Q: The site on small ribosomal subunit protein bS6, from the Bacteroidota/Chlorobiota group, mixes greasy and charged side chains across a sheet and its neighboring helices and loops. How does a 64-residue minibinder cover the former without stranding the latter away from water?

The target is: MAQKYQYELTYVISGVVKQNQVDDIVRKVNHLIESNDGDVLEVDEWGNQRLAYEIDRKRSGYYVNMYFQAPGELVPRLERELDINDDVLRYLTLRMDAKMRRHYEQRKKRRAQEAAEEEAADESDEE

The starting binder is: MTVEEAFDKYEKRVPGLEGADKFMEAVILLANKPDRLEEYIELYFSEYAEVGKEVIDALRKLNQ

Computed backbone of the complex, before any changes:
């Protein structure tokens, strides 16, 4: 039974590509993970960001931040796919240890609890 | 001094430890988001906390 780990991946797509091309890249990444015994946990597209310095004469990039779970042998394959894609400027894959996984889950619980409390409070303030 | 010049300066001070290239890639990736980078250093790169603090201080000054 292959052991799975949780990862945080951030990658930057060239700011000159169109949104449909961005969407295709995001879909391809997610499909690669899910087709190889992985699970996409969260995708948070940060959108176009100004780069701190010029990469390949470009001053902006489209940032995608995501969390996924997969067998460890997926990561080199995923990184190779990002490496060969000329539209991906940079990427960083970080494996989450137990402390980081707890921190991530606690943040999710707080967001969910805060949302539920806001809805309950709005309903009780009706009169 | 530009953000590129600050980055080049601090790259030479990163120890040649395993994981150093991932730390520097995080700095490259998040130089425009120093608060997020600081969180990454605390969570993923605590062994680089002293150098990371210097990098964060420099990036915050450059963004002002």
């Amino acid at each position: 039974m292959a052991q799975k780990y949780q990862y945080e991946l951030t990658y930057v797509i060239s700011g000159v590509v169109k949104q449909n091309q961005v969407d295709d890249i995001v879909r391809k990444v997610n499909h690669l993970i899910e087709s190889n015994d992985g699970d996409v946990l969260e995708v948070d597209e940060w959108g176009n960001q100004r780069l701190a310095y010029e990469i390949d004469r470009k001053r902006s990039g489209y940032y995608v931040n995501m969390y996924f779970q997969a067998p460890g042998e997926l990561v080199p394959r995923l990184e190779r796919e990002l490496d060969i894609n000329d539209d991906v400027l940079r990427y960083l894959t970080l494996r989450m240890d137990a402390k980081m996984r707890r921190h991530y889950e606690q943040r999710k619980k707080r967001r969910a609890q805060e949302a539920a409390e806001e809805e309950a409070a709005d309903e009780s303030d009706e009169e | 001094m530009t953000v590129e010049e600050a980055f080049d300066k601090y790259e030479k001070r990163v120890p040649g430890l395993e994981g150093a290239d991932k730390f520097m890639e995080a700095v490259i990736l998040l130089a425009n988001k120093p608060d997020r980078l600081e969180e990454y250093i605390e969570l993923y790169f605590s062994e680089y906390a002293e150098v990371g603090k210097e990098v964060i201080d420099a990036l915050r000054k450059l963004n002002q």

A: Each mutant tests that balance against the running best. All structures and binding changes here are computed, not measured, and reflect how a model rates each predicted interface.

Q: Is the L43F mutant predicted to bind more strongly than the starting design?

A: Yes, more strongly. In the binder's third helix, Leu43 packs only against the target's His103. Phe43 also reaches Lys99 and Met100, so the ring probably covers that target helix better. L43F is kept.

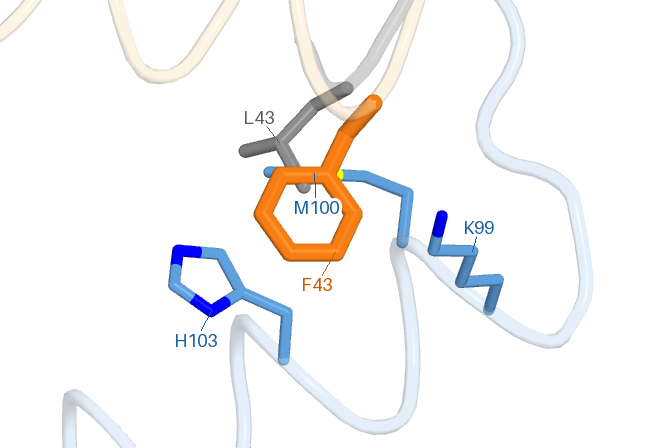
L43F beside target Lys99, Met100 and His103, with the old side chain gray, the new one orange and target residues blue. These views use one predicted model apiece and draw its polar contacts as dashes; some don't hold up in repeat predictions, and the text doesn't count them.

Q: Does A26P with R36S impair predicted binding?

A: Yes, severely, and no reliable complex emerges. Ser36 is too short to replace Arg36's salt bridge to target Glu8 and hydrogen bonds to Asn65 and Tyr67. Proline may also distort the second helix, so either mutation could be responsible.

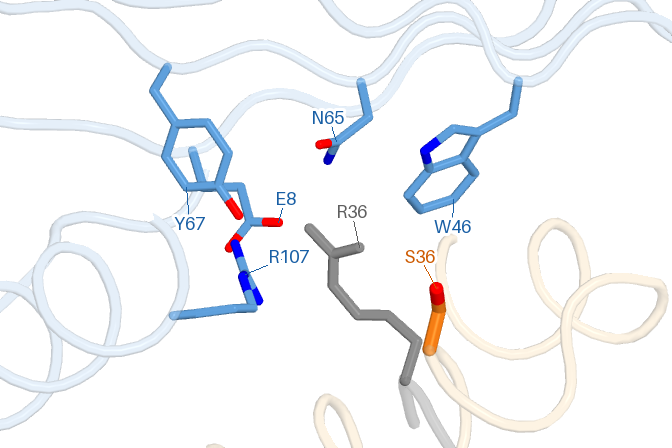
R36S overlaid on the earlier pose, near target Glu8, Trp46, Asn65 and Tyr67.

Q: Is predicted binding lower or higher after F43Y?

A: Neither; essentially the same. Tyr43 keeps the ring's packing and adds a hydrogen bond to target His103, which may only repay the cost of taking a hydroxyl out of water. Phe43 stays.

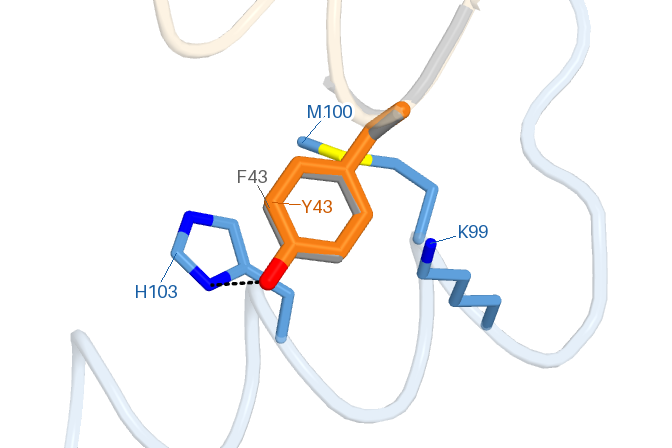
F43Y beside target Lys99, Met100 and His103.

Q: True or false: Y44F would outperform the running best in predicted binding.

A: False, it would fall far short. Phe44, in the third helix, still packs against target Leu94, Met96 and Met100, but lacks Tyr44's hydrogen bond to Glu8. Covering that carboxylate without giving it a partner is probably costly.

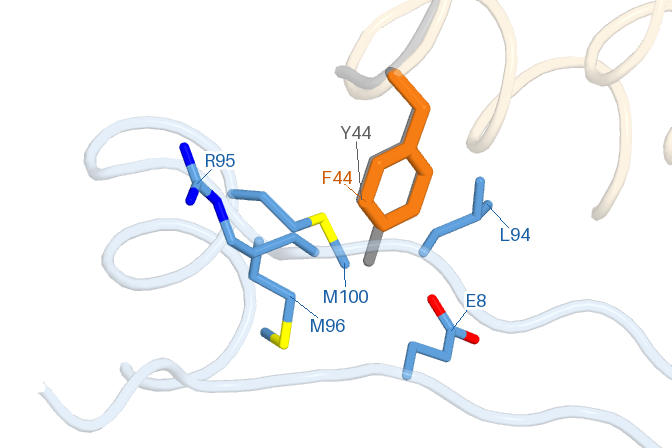
Y44F among target Glu8, Leu94, Met96 and Met100.

Q: Does Y40W with Y44M lose or gain predicted affinity?

A: It loses a great deal, leaving no trustworthy pose. Both binder tyrosines hydrogen-bond to target Glu8, and Tyr40 also to Thr10. Methionine cannot replace that bonding and tryptophan may crowd the site, though their effects are not separated.

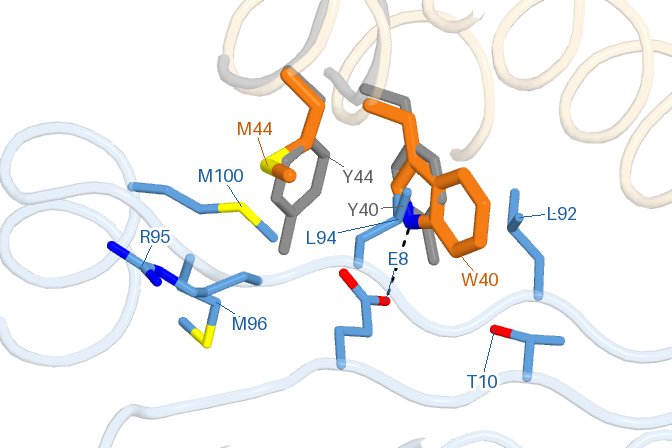
Y40W and Y44M near target Glu8, Thr10 and Leu94.

Q: Tighter or looser in the model after K22F and L29G?

A: Much looser, with no dependable placement. In the second helix, Lys22 hydrogen-bonds to target Thr93's backbone, and Leu29 rests on Arg90 and Leu92. Phenylalanine removes the amine, while glycine removes the packing and may weaken the helix.

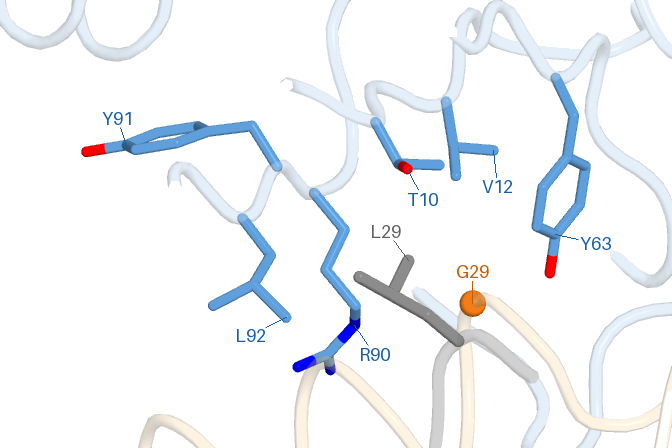
L29G overlaid on the earlier pose, near target Tyr63, Arg90 and Leu92.

Q: Is I28K with Y40R a stronger predicted binder than the running best?

A: Yes, stronger, and both are kept. Arg40 trades Tyr40's hydrogen bonds for a salt bridge with target Glu8, despite the like-charged Arg107 nearby. Lys28 gives up Ile28's packing on target Tyr53 and Arg90 but bonds to Tyr53 through the backbone. Binder Asn32 gains a hydrogen bond to target Tyr63, while binder Glu25 loses its salt bridge to Arg90. Charge pairing plausibly helps, but neither mutation is tested alone.

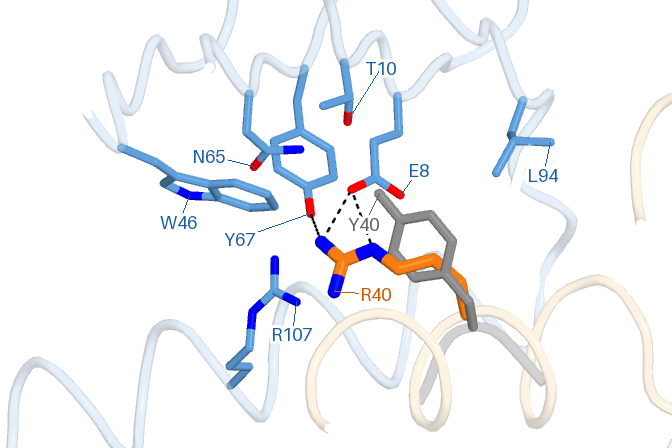
Y40R near target Glu8, Thr10, Trp46 and Arg107.

Q: Do E42S and Y48F hurt predicted binding?

A: Yes, badly, and the binder shifts position. Glu42 only grazes target Lys99, and loop residue Tyr48 has no lasting contact. Afterwards Ser42 brushes target Arg90 and Phe48 brushes Ile55. Such faint contacts do not explain the loss.

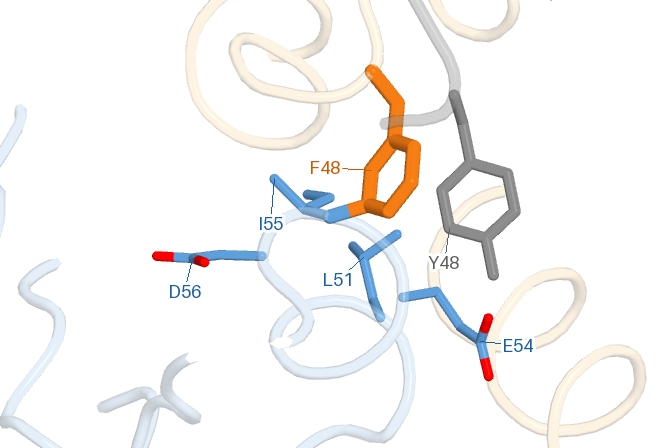
Y48F near target Leu51, Glu54, Ile55 and Asp56, with the old binder overlaid on the new pose.

Q: Is modelled binding lower or higher after L17R and Y48F?

A: Far lower, with no convincing complex. Neither loop residue consistently touches the target beforehand, so an effect on the binder's own fold is possible but unproven.

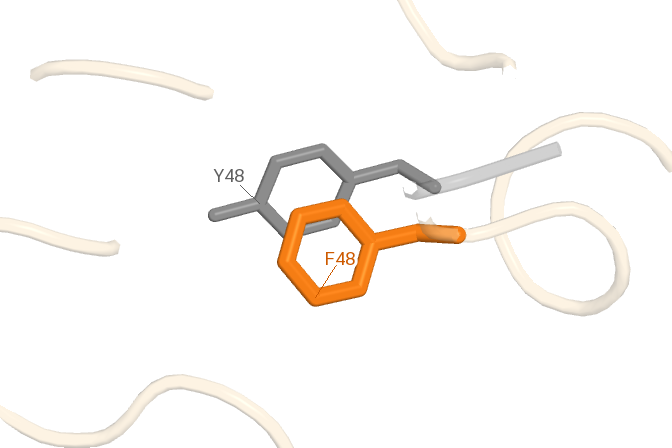
Y48F overlaid on the earlier pose, with no target residue close enough to draw.

Q: True or false: S46P is predicted to beat the running best.

A: False, the two would tie. Neither serine nor proline at this binder loop position engages the target, and the loop apparently tolerates the stiffer residue. Ser46 stays for now.

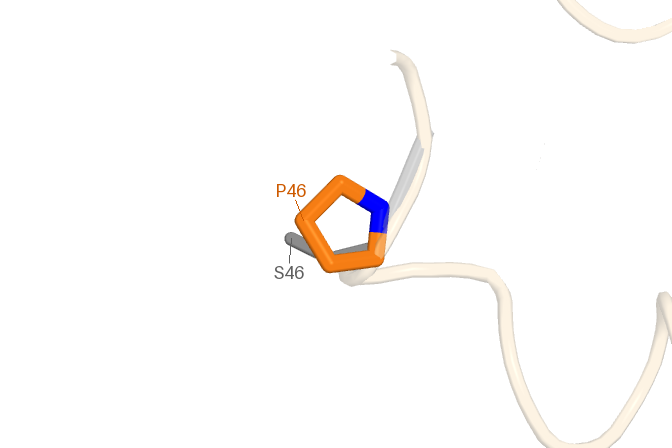
S46P, with no target residue close enough to draw.

Q: Do K33N, E39K and N63L together lose or gain predicted affinity?

A: Neither, so they are set aside. Asn33 drops Lys33's loop contacts with target Trp46 and Gln49. Lys39, in the third helix, forfeits Glu39's salt bridge to target Arg107 and hydrogen bond to His103. In the fourth helix, Leu63 packs on target Ala52, which Asn63 only grazes. Gains and losses may cancel.

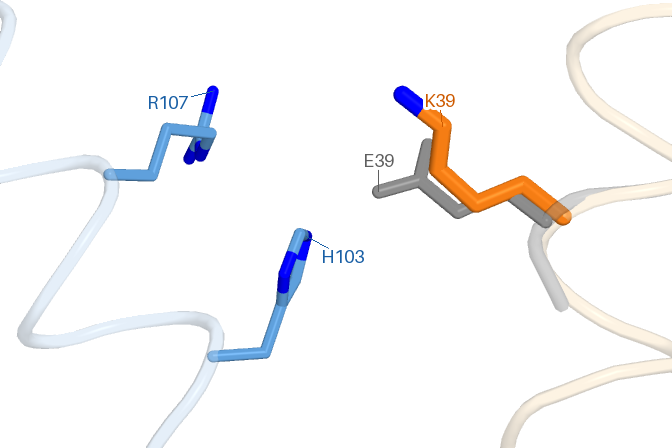
E39K beside target His103 and Arg107.

Q: Tighter or looser predicted binding with K33N, S46P and N63L?

A: Tighter, and all three are kept. Leu63 again covers target Ala52, and as Asn33 lets go, binder Asn32 bonds to target Gln49 and binder Leu29 reaches Val12. Pro46 stays clear of the target. Since S46P alone is neutral, retaining Glu39 probably explains the advantage over the previous mutant.

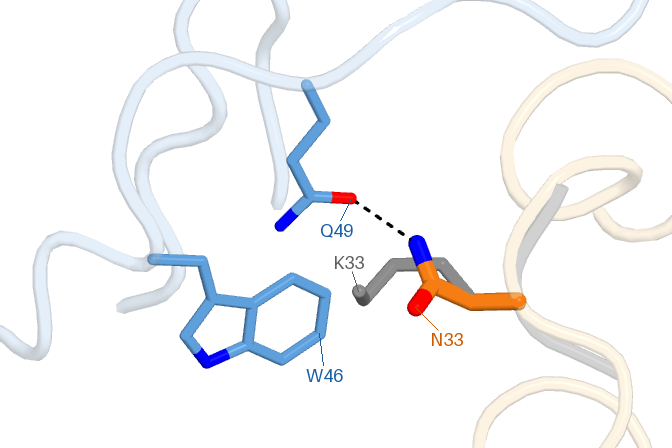
K33N near target Trp46 and Gln49.

Q: Is A26K expected to bind more strongly than the running best?

A: No, more weakly. Ala26, in the second helix, scarcely touches target Leu92, whereas Lys26 forms a salt bridge with Glu8 and a hydrogen bond with Thr10. But binder Leu29 loses target Val12, and binder Glu39 loses Arg107. The long side chain may crowd a region Arg40 already serves.

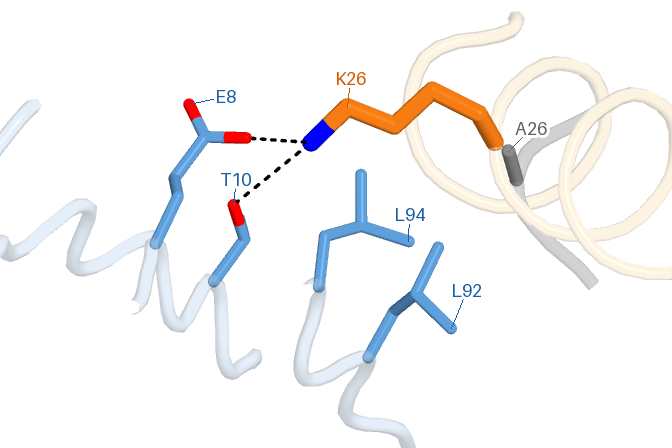
A26K among target Glu8, Thr10, Leu92 and Leu94.

Q: Does R40H with Y44F impair modelled binding?

A: Yes, greatly. His40 offers target Glu8 a hydrogen bond in place of Arg40's salt bridge, and Phe44 offers it no polar partner. This echoes Y44F alone, so histidine's share is unclear.

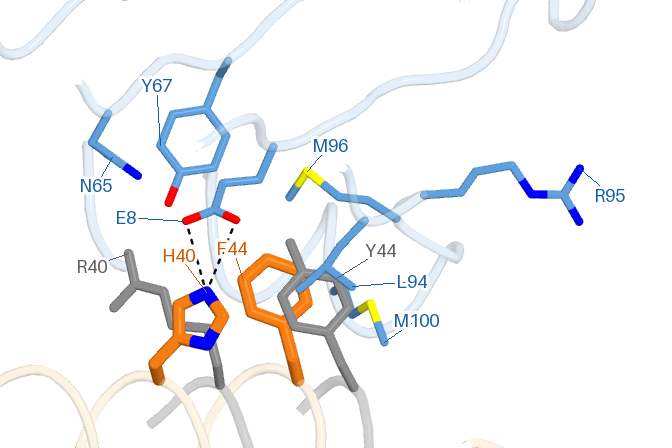
R40H and Y44F near target Glu8, Asn65, Tyr67 and Leu94.

Q: Is predicted binding lower or higher after L29I?

A: Essentially the same. Ile29 packs against target Thr10, Val12, Arg90, Tyr91 and Leu92 just as Leu29 does, and keeps the backbone hydrogen bond to Tyr63. The patch seems to accept either shape, and Leu29 stays.

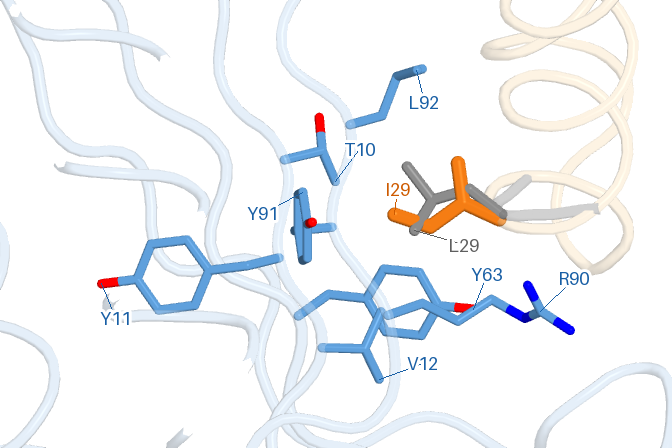
L29I among target Thr10, Val12, Tyr63, Arg90, Tyr91 and Leu92.

Q: True or false: E47Q with Y48F would outperform the running best in the predictions.

A: True, and both are kept. Neither loop position holds a target contact before or after, so contacts cannot explain the gain. Y48F also appears in two earlier, much poorer mutants, so its effect may depend on the accompanying mutations.

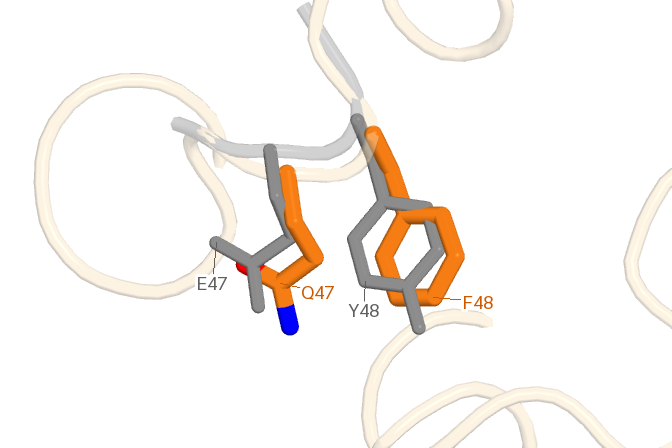
E47Q and Y48F, with no target residue close enough to draw.

Q: Do K28T, E39Y and F45W lose or gain predicted affinity?

A: They lose heavily. Thr28 keeps the backbone bond to target Tyr53, and Trp45 packs on Leu94 as Phe45 does. Tyr39, however, gives up the Arg107 salt bridge and hardly touches His103, while binder Val3 and Glu4 come away from Tyr53. No single mutation can be blamed.

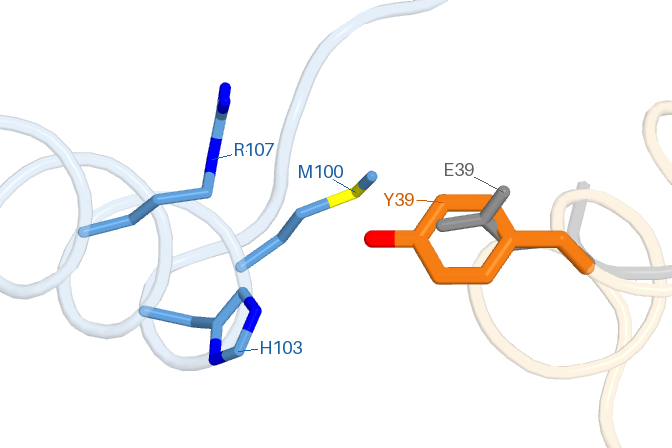
E39Y near target Met100, His103 and Arg107.

Q: Tighter or looser in the model after L29I and Y44L?

A: Much looser, with no credible pose. L29I is harmless alone, which points to Y44L. Leucine lacks both the hydroxyl that bonds to target Glu8 and the ring that lies against Leu94, Met96 and Met100.

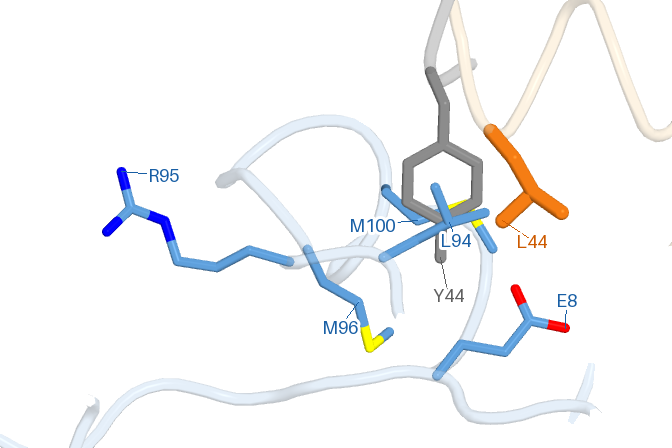
Y44L overlaid on the earlier pose, near target Glu8, Leu94, Met96 and Met100.

Q: Is the K22L, R36M and F45L mutant a stronger predicted binder than the running best?

A: No, far weaker, and its placement is uncertain. Leu22 cannot reproduce Lys22's salt bridge to target Glu79 or its bond to Thr93's backbone. Met36 and Leu45 replace side chains resting on target Trp46 and Leu94, respectively. Any of these changes could contribute.

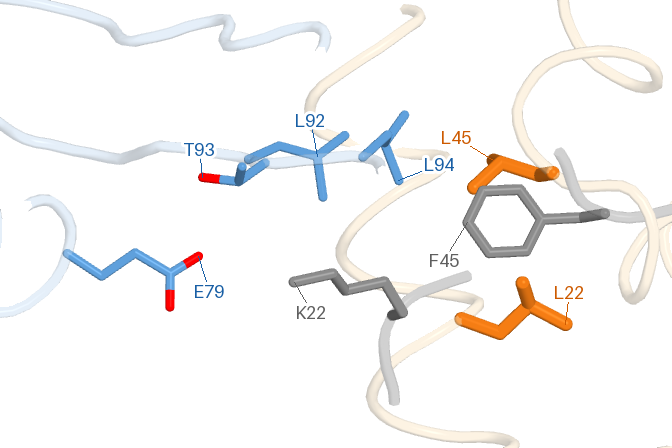
K22L and F45L overlaid on the earlier pose, near target Glu79, Leu92, Thr93 and Leu94.

Q: Which design is best overall?

A: The one carrying I28K, K33N, Y40R, L43F, S46P, E47Q, Y48F and N63L. It has a confidently modelled interface and is predicted to bind far better than the start.

Its sequence is: MTVEEAFDKYEKRVPGLEGADKFMEAVKLLANNPDRLEERIEFYFPQFAEVGKEVIDALRKLLQ

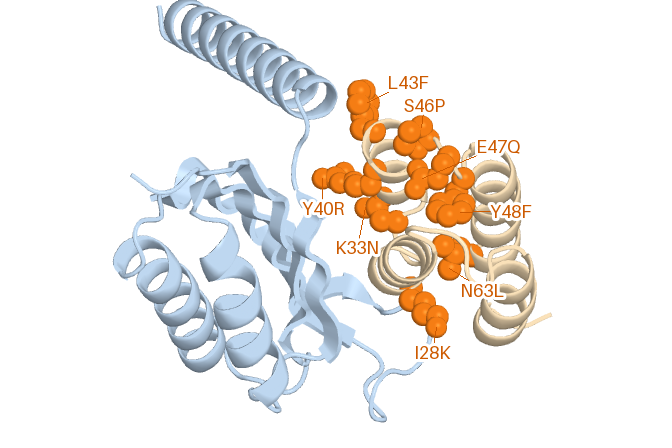
The final complex, with the target pale blue, the binder pale orange and side chains that differ from the start as orange spheres.

Q: What does this target want from a binder?

A: The predictions favor polar partners for target Glu8, surrounded by hydrophobic packing. The clearest case is binder Tyr44, whose hydroxyl bonds to Glu8 while its ring covers Leu94, Met96 and Met100. They also favor an aromatic ring at binder position 43, against the target's His103 helix, and leucine or isoleucine at 29, over Val12 and Leu92.

With less certainty, because the evidence comes from combined mutations, they favor binder Arg40 for target Glu8, Glu39 for Arg107, Lys22 for Glu79 and Leu63 for Ala52. Binder Asn32 bonds to target Gln49 and Tyr63, Arg36 covers Trp46 and Phe45 covers Leu94, though none is tested alone.

The predictions argue against removing Tyr44's hydroxyl, crowding position 26 with lysine, or assuming that positions away from the interface are free to change.